# Mutations in a minibinder against a transglycosylase SLT domain-containing protein

The target was a transglycosylase SLT domain-containing protein from the PVC group.

Target sequence: MKQYKGYLEKYSALYRLDWLALAAQAYQESRFDHSLKSPAGAIGIMQLLPQTAAGSPIFISDIRSPENNIRAGAKYMAYLQESCFNDVDLPPEIRWDFTLAAYNMDPGRFAQLRTKARSMGMDPNKWFDNMEFVALKHVGMEPVRYVGNINKYYIAYRMAIDNLQREQEGIDHMRQAITNKP

Starting binder: MRYFRITEKEVKIAQLPFRYFENDDDDDDDDEEELEESHKLLDKLFEKRYKEKFEKFEKKEKKK

The predicted pose of the binder on its target:
């Protein structure tokens, strides 16, 4: 388990992603269980299909390696986030939600769903209460659960880290006060 | 500020796998069983919220 944290941090930094967001996604995908294999053939920590990882534009073979699995998942998320949704200037949190949806269901399919949003009275540039319902109607509950759960995990992880940082800052302030005493 | 879509209870449960992920020295026996129970509880809480939203949406789609 600890080796996966290092890979998540490393490849999030490499691909300019928030590592807690990637960790939340990895938890939703596999519960950090690299031995997991889906009926469709998705494997490992990031539940990635070998053909997606090996193909363009990812080009990472051997995703049975935990490191390569996480690298490929992070690279694919970064690619989707950069290459999709450039028709609008999305806020970063919405862009991430859309990227998660595209990772889960396929970027082409998600793009098609966005074209249906306005006929449903939904905003194609918002996920919650908008594209979420479009996806629910046309795909089902899975992408809705996927994006929602990852957001909740991320919030919880961020709160845990912020609490730890607050505790450390209190310790650092006490240490600074001790060091600065005459 | 407050995350209106996630409760304090849900936050604590959702943090459990992350805390074990951060800490490699915890008691292994309690960790495994506690972690599995947290997965089940979290799945139930999240599923309930999505079921309620899903049912509201389906009733709305009943319009002609």
């Amino acid at each position: 388990m600890k080796q996966y944290k290092g890979y998540l941090e490393k490849y999030s930094a490499l691909y300019r992603l928030d590592w807690l967001a990637l960790a939340a996604q990895a938890y939703q995908e596999s519960r950090f269980d690299h031995s997991l294999k889906s009926p469709a053939g998705a494997i490992g920590i990031m539940q990635l299909l070998p053909q997606t990882a090996a193909g363009s534009p990812i080009f990472i073979s051997d995703i049975r390696s935990p490191e390569n699995n996480i690298r490929a998942g992070a690279k694919y998320m970064a690619y989707l986030q950069e290459s999709c949704f450039n028709d609008v200037d999305l806020p970063p949190e919405i862009r991430w939600d859309f990227t998660l949806a595209a990772y889960n269901m396929d970027p082409g399919r998600f793009a098609q769903l966005r074209t249906k949003a306005r006929s449903m009275g939904m905003d194609p540039n918002k996920w919650f209460d908008n594209m979420e319902f479009v996806a629910l109607k046309h795909v089902g509950m899975e992408p809705v659960r996927y994006v929602g759960n990852i957001n909740k995990y991320y919030i919880a992880y961020r709160m845990a880290i912020d609490n730890l940082q607050r505790e450390q800052e209190g310790i650092d302030h006490m240490r600074q006060a001790i060091t600065n005493k005459p | 500020m407050r995350y209106f879509r996630i409760t304090e209870k849900e936050v604590k449960i959702a943090q459990l796998p992350f805390r074990y992920f951060e800490n490699d020295d915890d008691d292994d026996d309690d960790d495994e069983e506690e972690l599995e129970e947290s997965h089940k509880l979290l799945d139930k809480l999240f599923e309930k919220r999505y079921k309620e939203k899903f049912e509201k949406f389906e009733k709305k789609e009943k319009k002609k």

All structures and binding effects described here were computed, not measured.

## Trial 1: F18Y

For the F18Y variant, predicted affinity stayed level with the starting design, which remained the template. In binder helix 1, phenylalanine had nestled among the target's W19, L20, Y157, A160 and I161. Tyrosine reached only A160 and L164, perhaps because its hydroxyl suited that nonpolar patch poorly. New binder contacts with the target's K2 and K5 may have compensated.

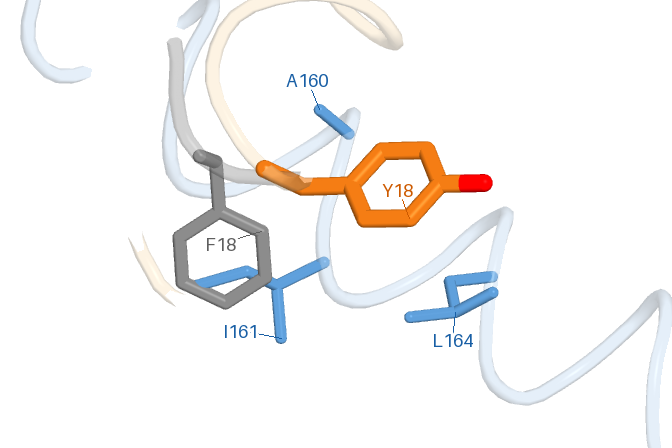
F18Y near the target's A160, I161 and L164, with the old binder overlaid on the new pose (old side chain gray, new orange, target residues blue). The close-ups each come from a single predicted structure, whose polar contacts are dashed; only those that persist from model to model count as bonds in the text.

## Trial 2: K60W

With K60W, contact with the target was expected to strengthen, and the variant became the template. Late in helix 2, lysine had found no steady partner. Tryptophan rested against the target's M122, probably extending the interface by covering that nonpolar side chain with its broad ring.

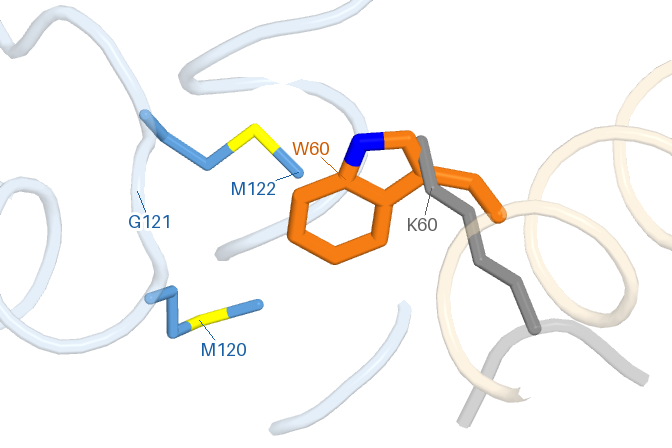
K60W with the target's M120, G121 and M122.

## Trial 3: E8Y and Y50E

When E8Y and Y50E were modeled, the complex was destabilized, and both were dropped. Binder position 8 had no steady contact either way. In helix 2, Y50 had lain against the target's V144, R145 and N149, hydrogen-bonding to N149. Glutamate touched M141 and formed a salt bridge with R145, but lost V144 and N149, and the pose shifted. That exchange was the likelier cause, though it was not tested alone.

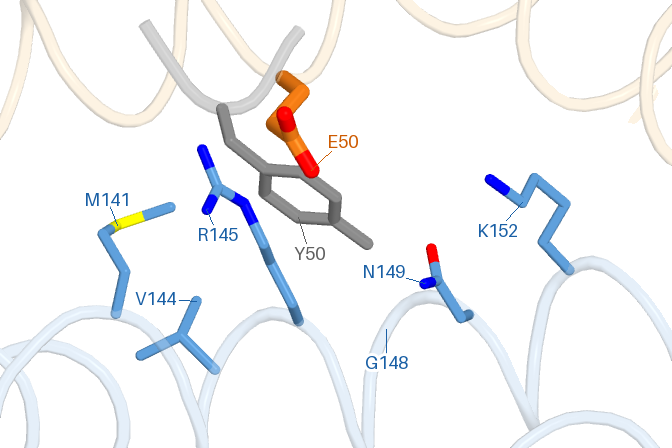
Y50E with the target's M141, V144, R145 and N149.

## Trial 4: F21L and D24N

The F21L and D24N variant was predicted to bind about as well as the template, which was retained. In helix 1, F21 had touched the target's M1, Y4, K5, L8 and F32, whereas leucine kept only K5 and F32. In the loop between the helices, D24N removed a salt bridge to the target's K2. A smaller hydrophobic residue apparently sufficed at 21, and the bridge seemed dispensable.

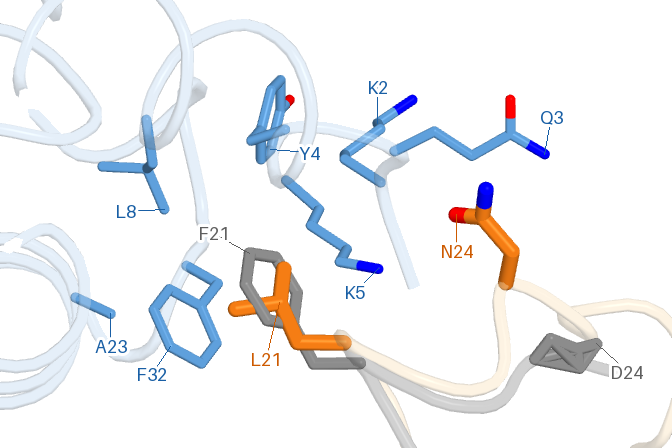
F21L and D24N with the target's K2, Y4, K5, L8 and F32.

## Trial 5: D26E and F46Y

With D26E and F46Y in place, the binder was predicted to bind far worse, and the pair was discarded. Loop position 26 had no steady partner before or after. In helix 2, tyrosine met the same target residues as phenylalanine: N149, K152 and Y153. Burying a hydroxyl may have been costly, but the contacts, including a few lost elsewhere, did not explain so large a fall.

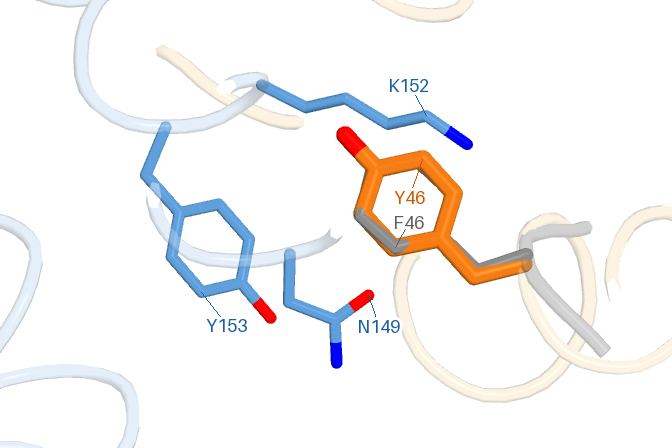
F46Y with the target's N149, K152 and Y153.

## Trial 6: F4M and F21E

F4M with F21E was expected to make a much looser binder, so the template stood. F4, in the N-terminal loop, had leaned against the target's F128, N151, K152 and I155. The variant could not be placed reliably, leaving its contacts unknown. A charge beside the target's L8 and F32 was a plausible liability, but neither mutation could be singled out.

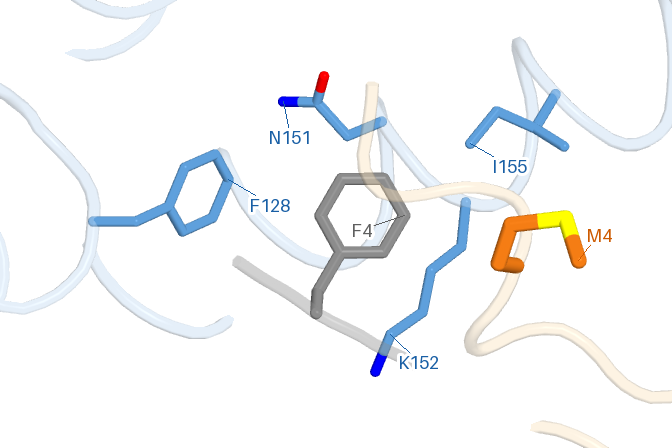
F4M overlaid on the earlier design's pose, with the target's F128, N151, K152 and I155.

## Trial 7: R5S and I6D

For R5S with I6D, computed affinity held steady, and neither was kept. In the N-terminal loop, R5 had grazed the target's K152 and I6 had rested against it. Both replacements lost contact. The pose shifted, bringing binder T7 against the target's K152 and I155, which suggested that neighbors could substitute here.

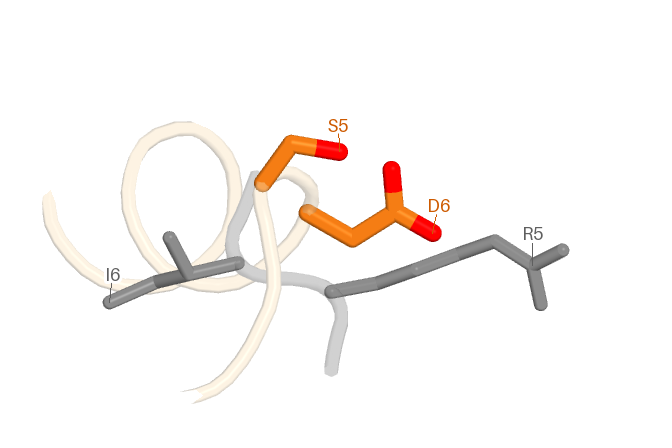
R5S and I6D, with the old binder overlaid on the new pose and no target residue close enough to draw.

## Trial 8: F4Q, Y50I and F57M

With F4Q, Y50I and F57M, binding was expected to weaken sharply, and all were rejected. Three aromatic rings disappeared together: F4 from beside the target's F128 and I155, Y50 from its hydrogen bonds with N149, and F57, in helix 2, from F133 and L136. No dependable pose emerged, and the damage could not be apportioned.

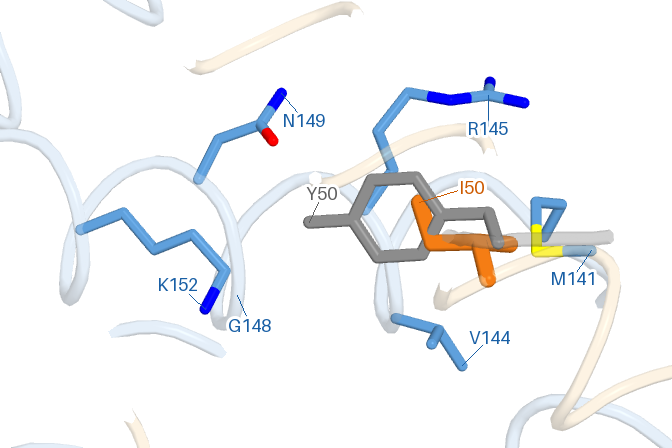
Y50I with the target's M141, V144, R145 and N149.

## Trial 9: F21Q

When F21Q was modeled, the complex became less stable, and the template was unchanged. Glutamine held none of phenylalanine's contacts around the target's Y4, L8 and F32, and the pose shifted. Together with the leucine and glutamate variants, this single mutation suggested that position 21 needed a hydrophobic side chain.

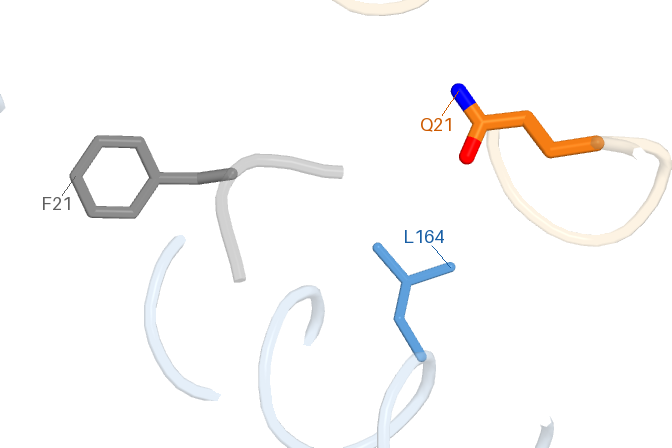
F21Q near the target's L164, with the old binder overlaid on the new pose.

## Trial 10: F4L

Relative to the template, F4L was predicted to bind about the same, and it was not adopted. Leucine lost the target's F128 but kept N151, K152 and I155. The pose moved, trading helix 1 contacts at the target's A156 for others at W19, L20 and L164. A ring therefore seemed optional at position 4.

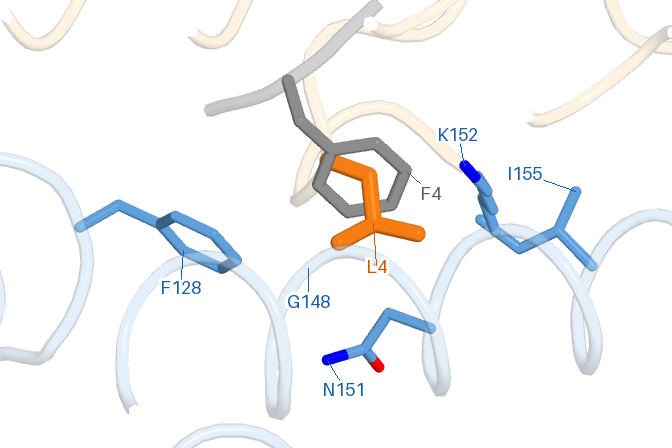
F4L with the target's F128, N151, K152 and I155.

## Trial 11: F4L, E36D and F54K

With F4L, E36D and F54K in place, the binder was expected to bind as before, and the template stayed. The pose shifted, and this time L4 had no steady partner. In helix 2, E36 had brushed the target's R31, while aspartate hydrogen-bonded to Y27. F54 had covered the target's L136 and M141, and lysine retained M141, perhaps through its long aliphatic stem.

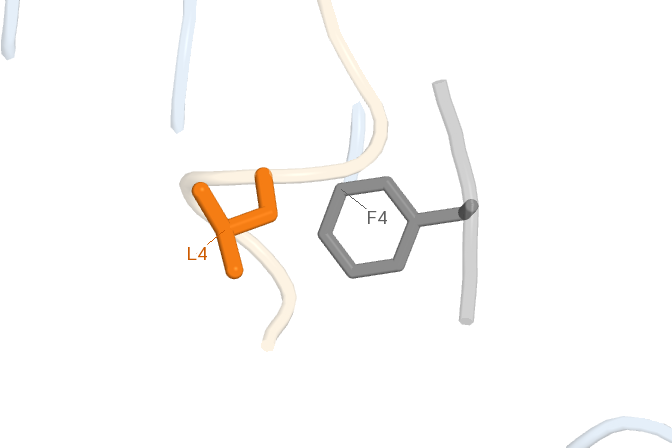
F4L, with the old binder overlaid on the new pose and no target residue close enough to draw.

## Trial 12: D24L

As modeled, D24L left the binder neither tighter nor looser, and it was set aside. Leucine gave up the salt bridge to the target's K2 and only skimmed that residue. As in trial 4, this loop's charge pair appeared to contribute little.

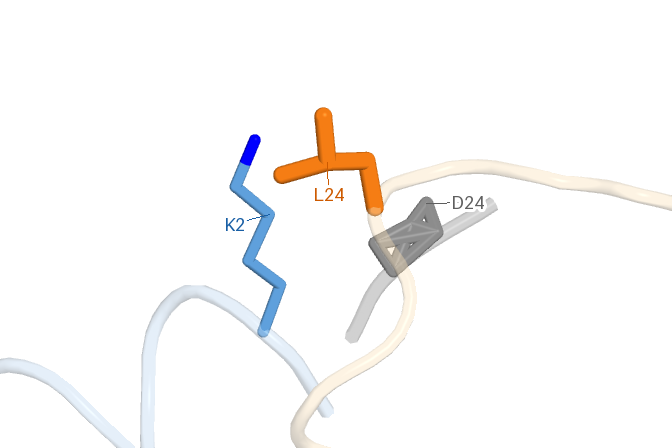
D24L with the target's K2.

## Trial 13: R49D and K64R

For R49D with K64R, predicted affinity rose, and the variant became the template. In helix 2, R49 had placed a positive charge near the target's K152, and aspartate replaced that pairing with a salt bridge. At the C-terminus, arginine, like lysine, made only glancing contact around the target's M120 and G121. The charge reversal was the more convincing explanation, although it was not isolated.

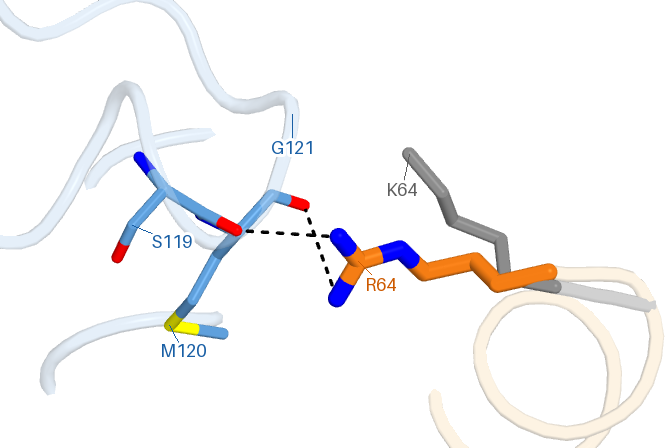
K64R with the target's S119, M120 and G121.

## Trial 14: F4V and I6L

With F4V and I6L, binding was expected to remain unchanged, and neither was carried forward. Valine preserved contact with the target's F128, N151 and I155 and added K152. Leucine at binder position 6 kept K152 and added I155. This surface seemed to accept several hydrophobic shapes.

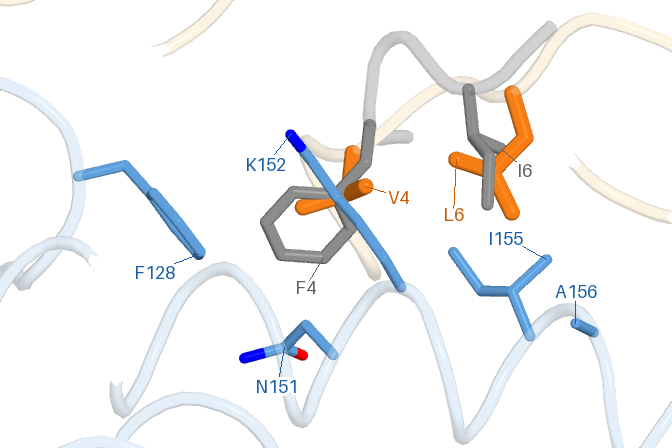
F4V and I6L with the target's F128, N151, K152 and I155.

## Trial 15: Y3G and F46M

When Y3G and F46M were modeled, the complex was stabilized, and both entered the template. Y3, in the N-terminal loop, had lacked a steady partner, and glycine just grazed the target's F128. Methionine at 46 kept the target's K152 but lost N149 and Y153. Elsewhere, binder E10 gained a salt bridge to K152, and binder I6 and F54 reached the target's I155 and M141, respectively. The more flexible replacements may have let their neighbors settle, but neither could be credited alone.

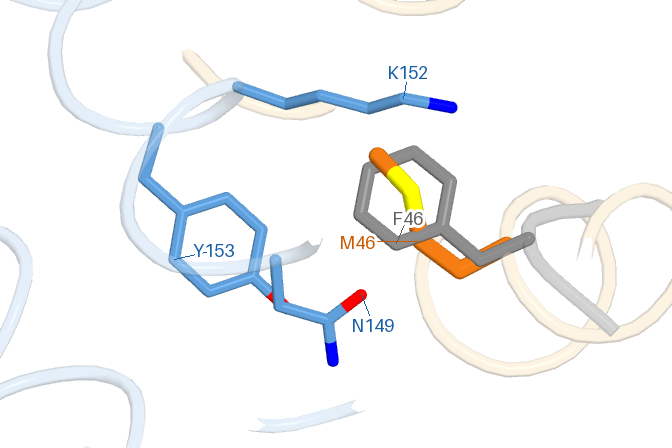
F46M with the target's N149, K152 and Y153.

## Trial 16: R5N, R19L and E22L

The variant with R5N, R19L and E22L was predicted to bind better than the template, and replaced it. Loop position 5 went from brushing the target's K152 to forming a backbone hydrogen bond with it. In helix 1, R19 had no steady partner, while leucine lightly touched the target's A160. E22L lost the target's I161 and a salt bridge to K5, but still lay against K5. The hydrogen bond or leucine's helix-forming tendency may have helped, though the contributions were not separated.

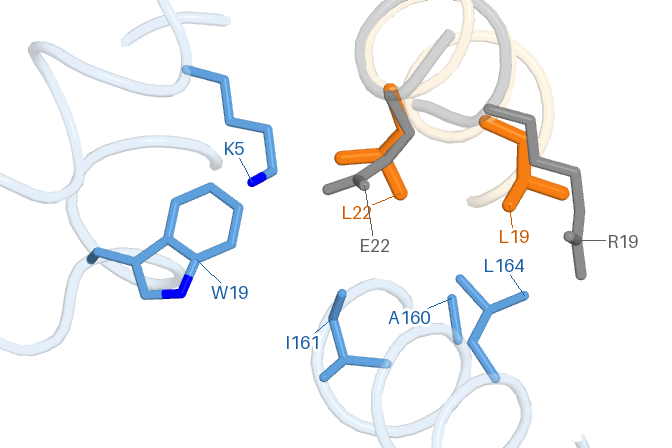
E22L and R19L with the target's K5, W19, A160, I161 and L164.

## What the predictions favored

The best design carried Y3G, R5N, R19L, E22L, F46M, R49D, K60W and K64R. It was predicted to bind far better than the starting binder, with a confidently modeled interface.

Final binder: MRGFNITEKEVKIAQLPFLYFLNDDDDDDDDEEELEESHKLLDKLMEKDYKEKFEKFEKWEKKR

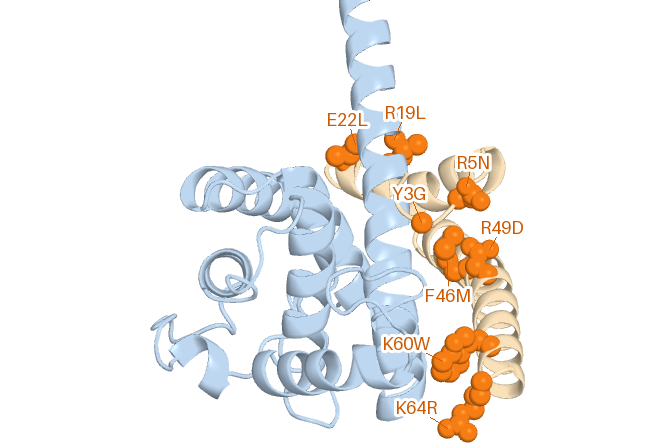
The final complex, with the target pale blue, the binder pale orange and side chains that differ from the start as orange spheres.

The predictions favored hydrophobic coverage from both binder helices. In helix 1, F21 covered the target's Y4, L8 and F32, while F18, where tyrosine was tolerated, sat by W19, L20 and Y157. In helix 2, Y50 combined nonpolar contact with hydrogen bonds to the target's N149, F57 covered F133 and L136, and W60 covered M120 and M122. Binder position 4 accepted phenylalanine, leucine or valine near the target's I155.

Complementary charges surrounded these contacts. Binder D49 and E10 paired with the target's K152, D43 with R31, E47 with R145, and K53 with D129 and E132. Most were never varied, so their individual worth remained unknown.

The clearest thing to avoid was a polar residue at binder position 21. With less certainty, because the mutations came in combinations, the predictions also argued against replacing Y50, putting tyrosine at 46, removing several aromatic rings at once, or keeping a positive charge at 49 beside the target's K152.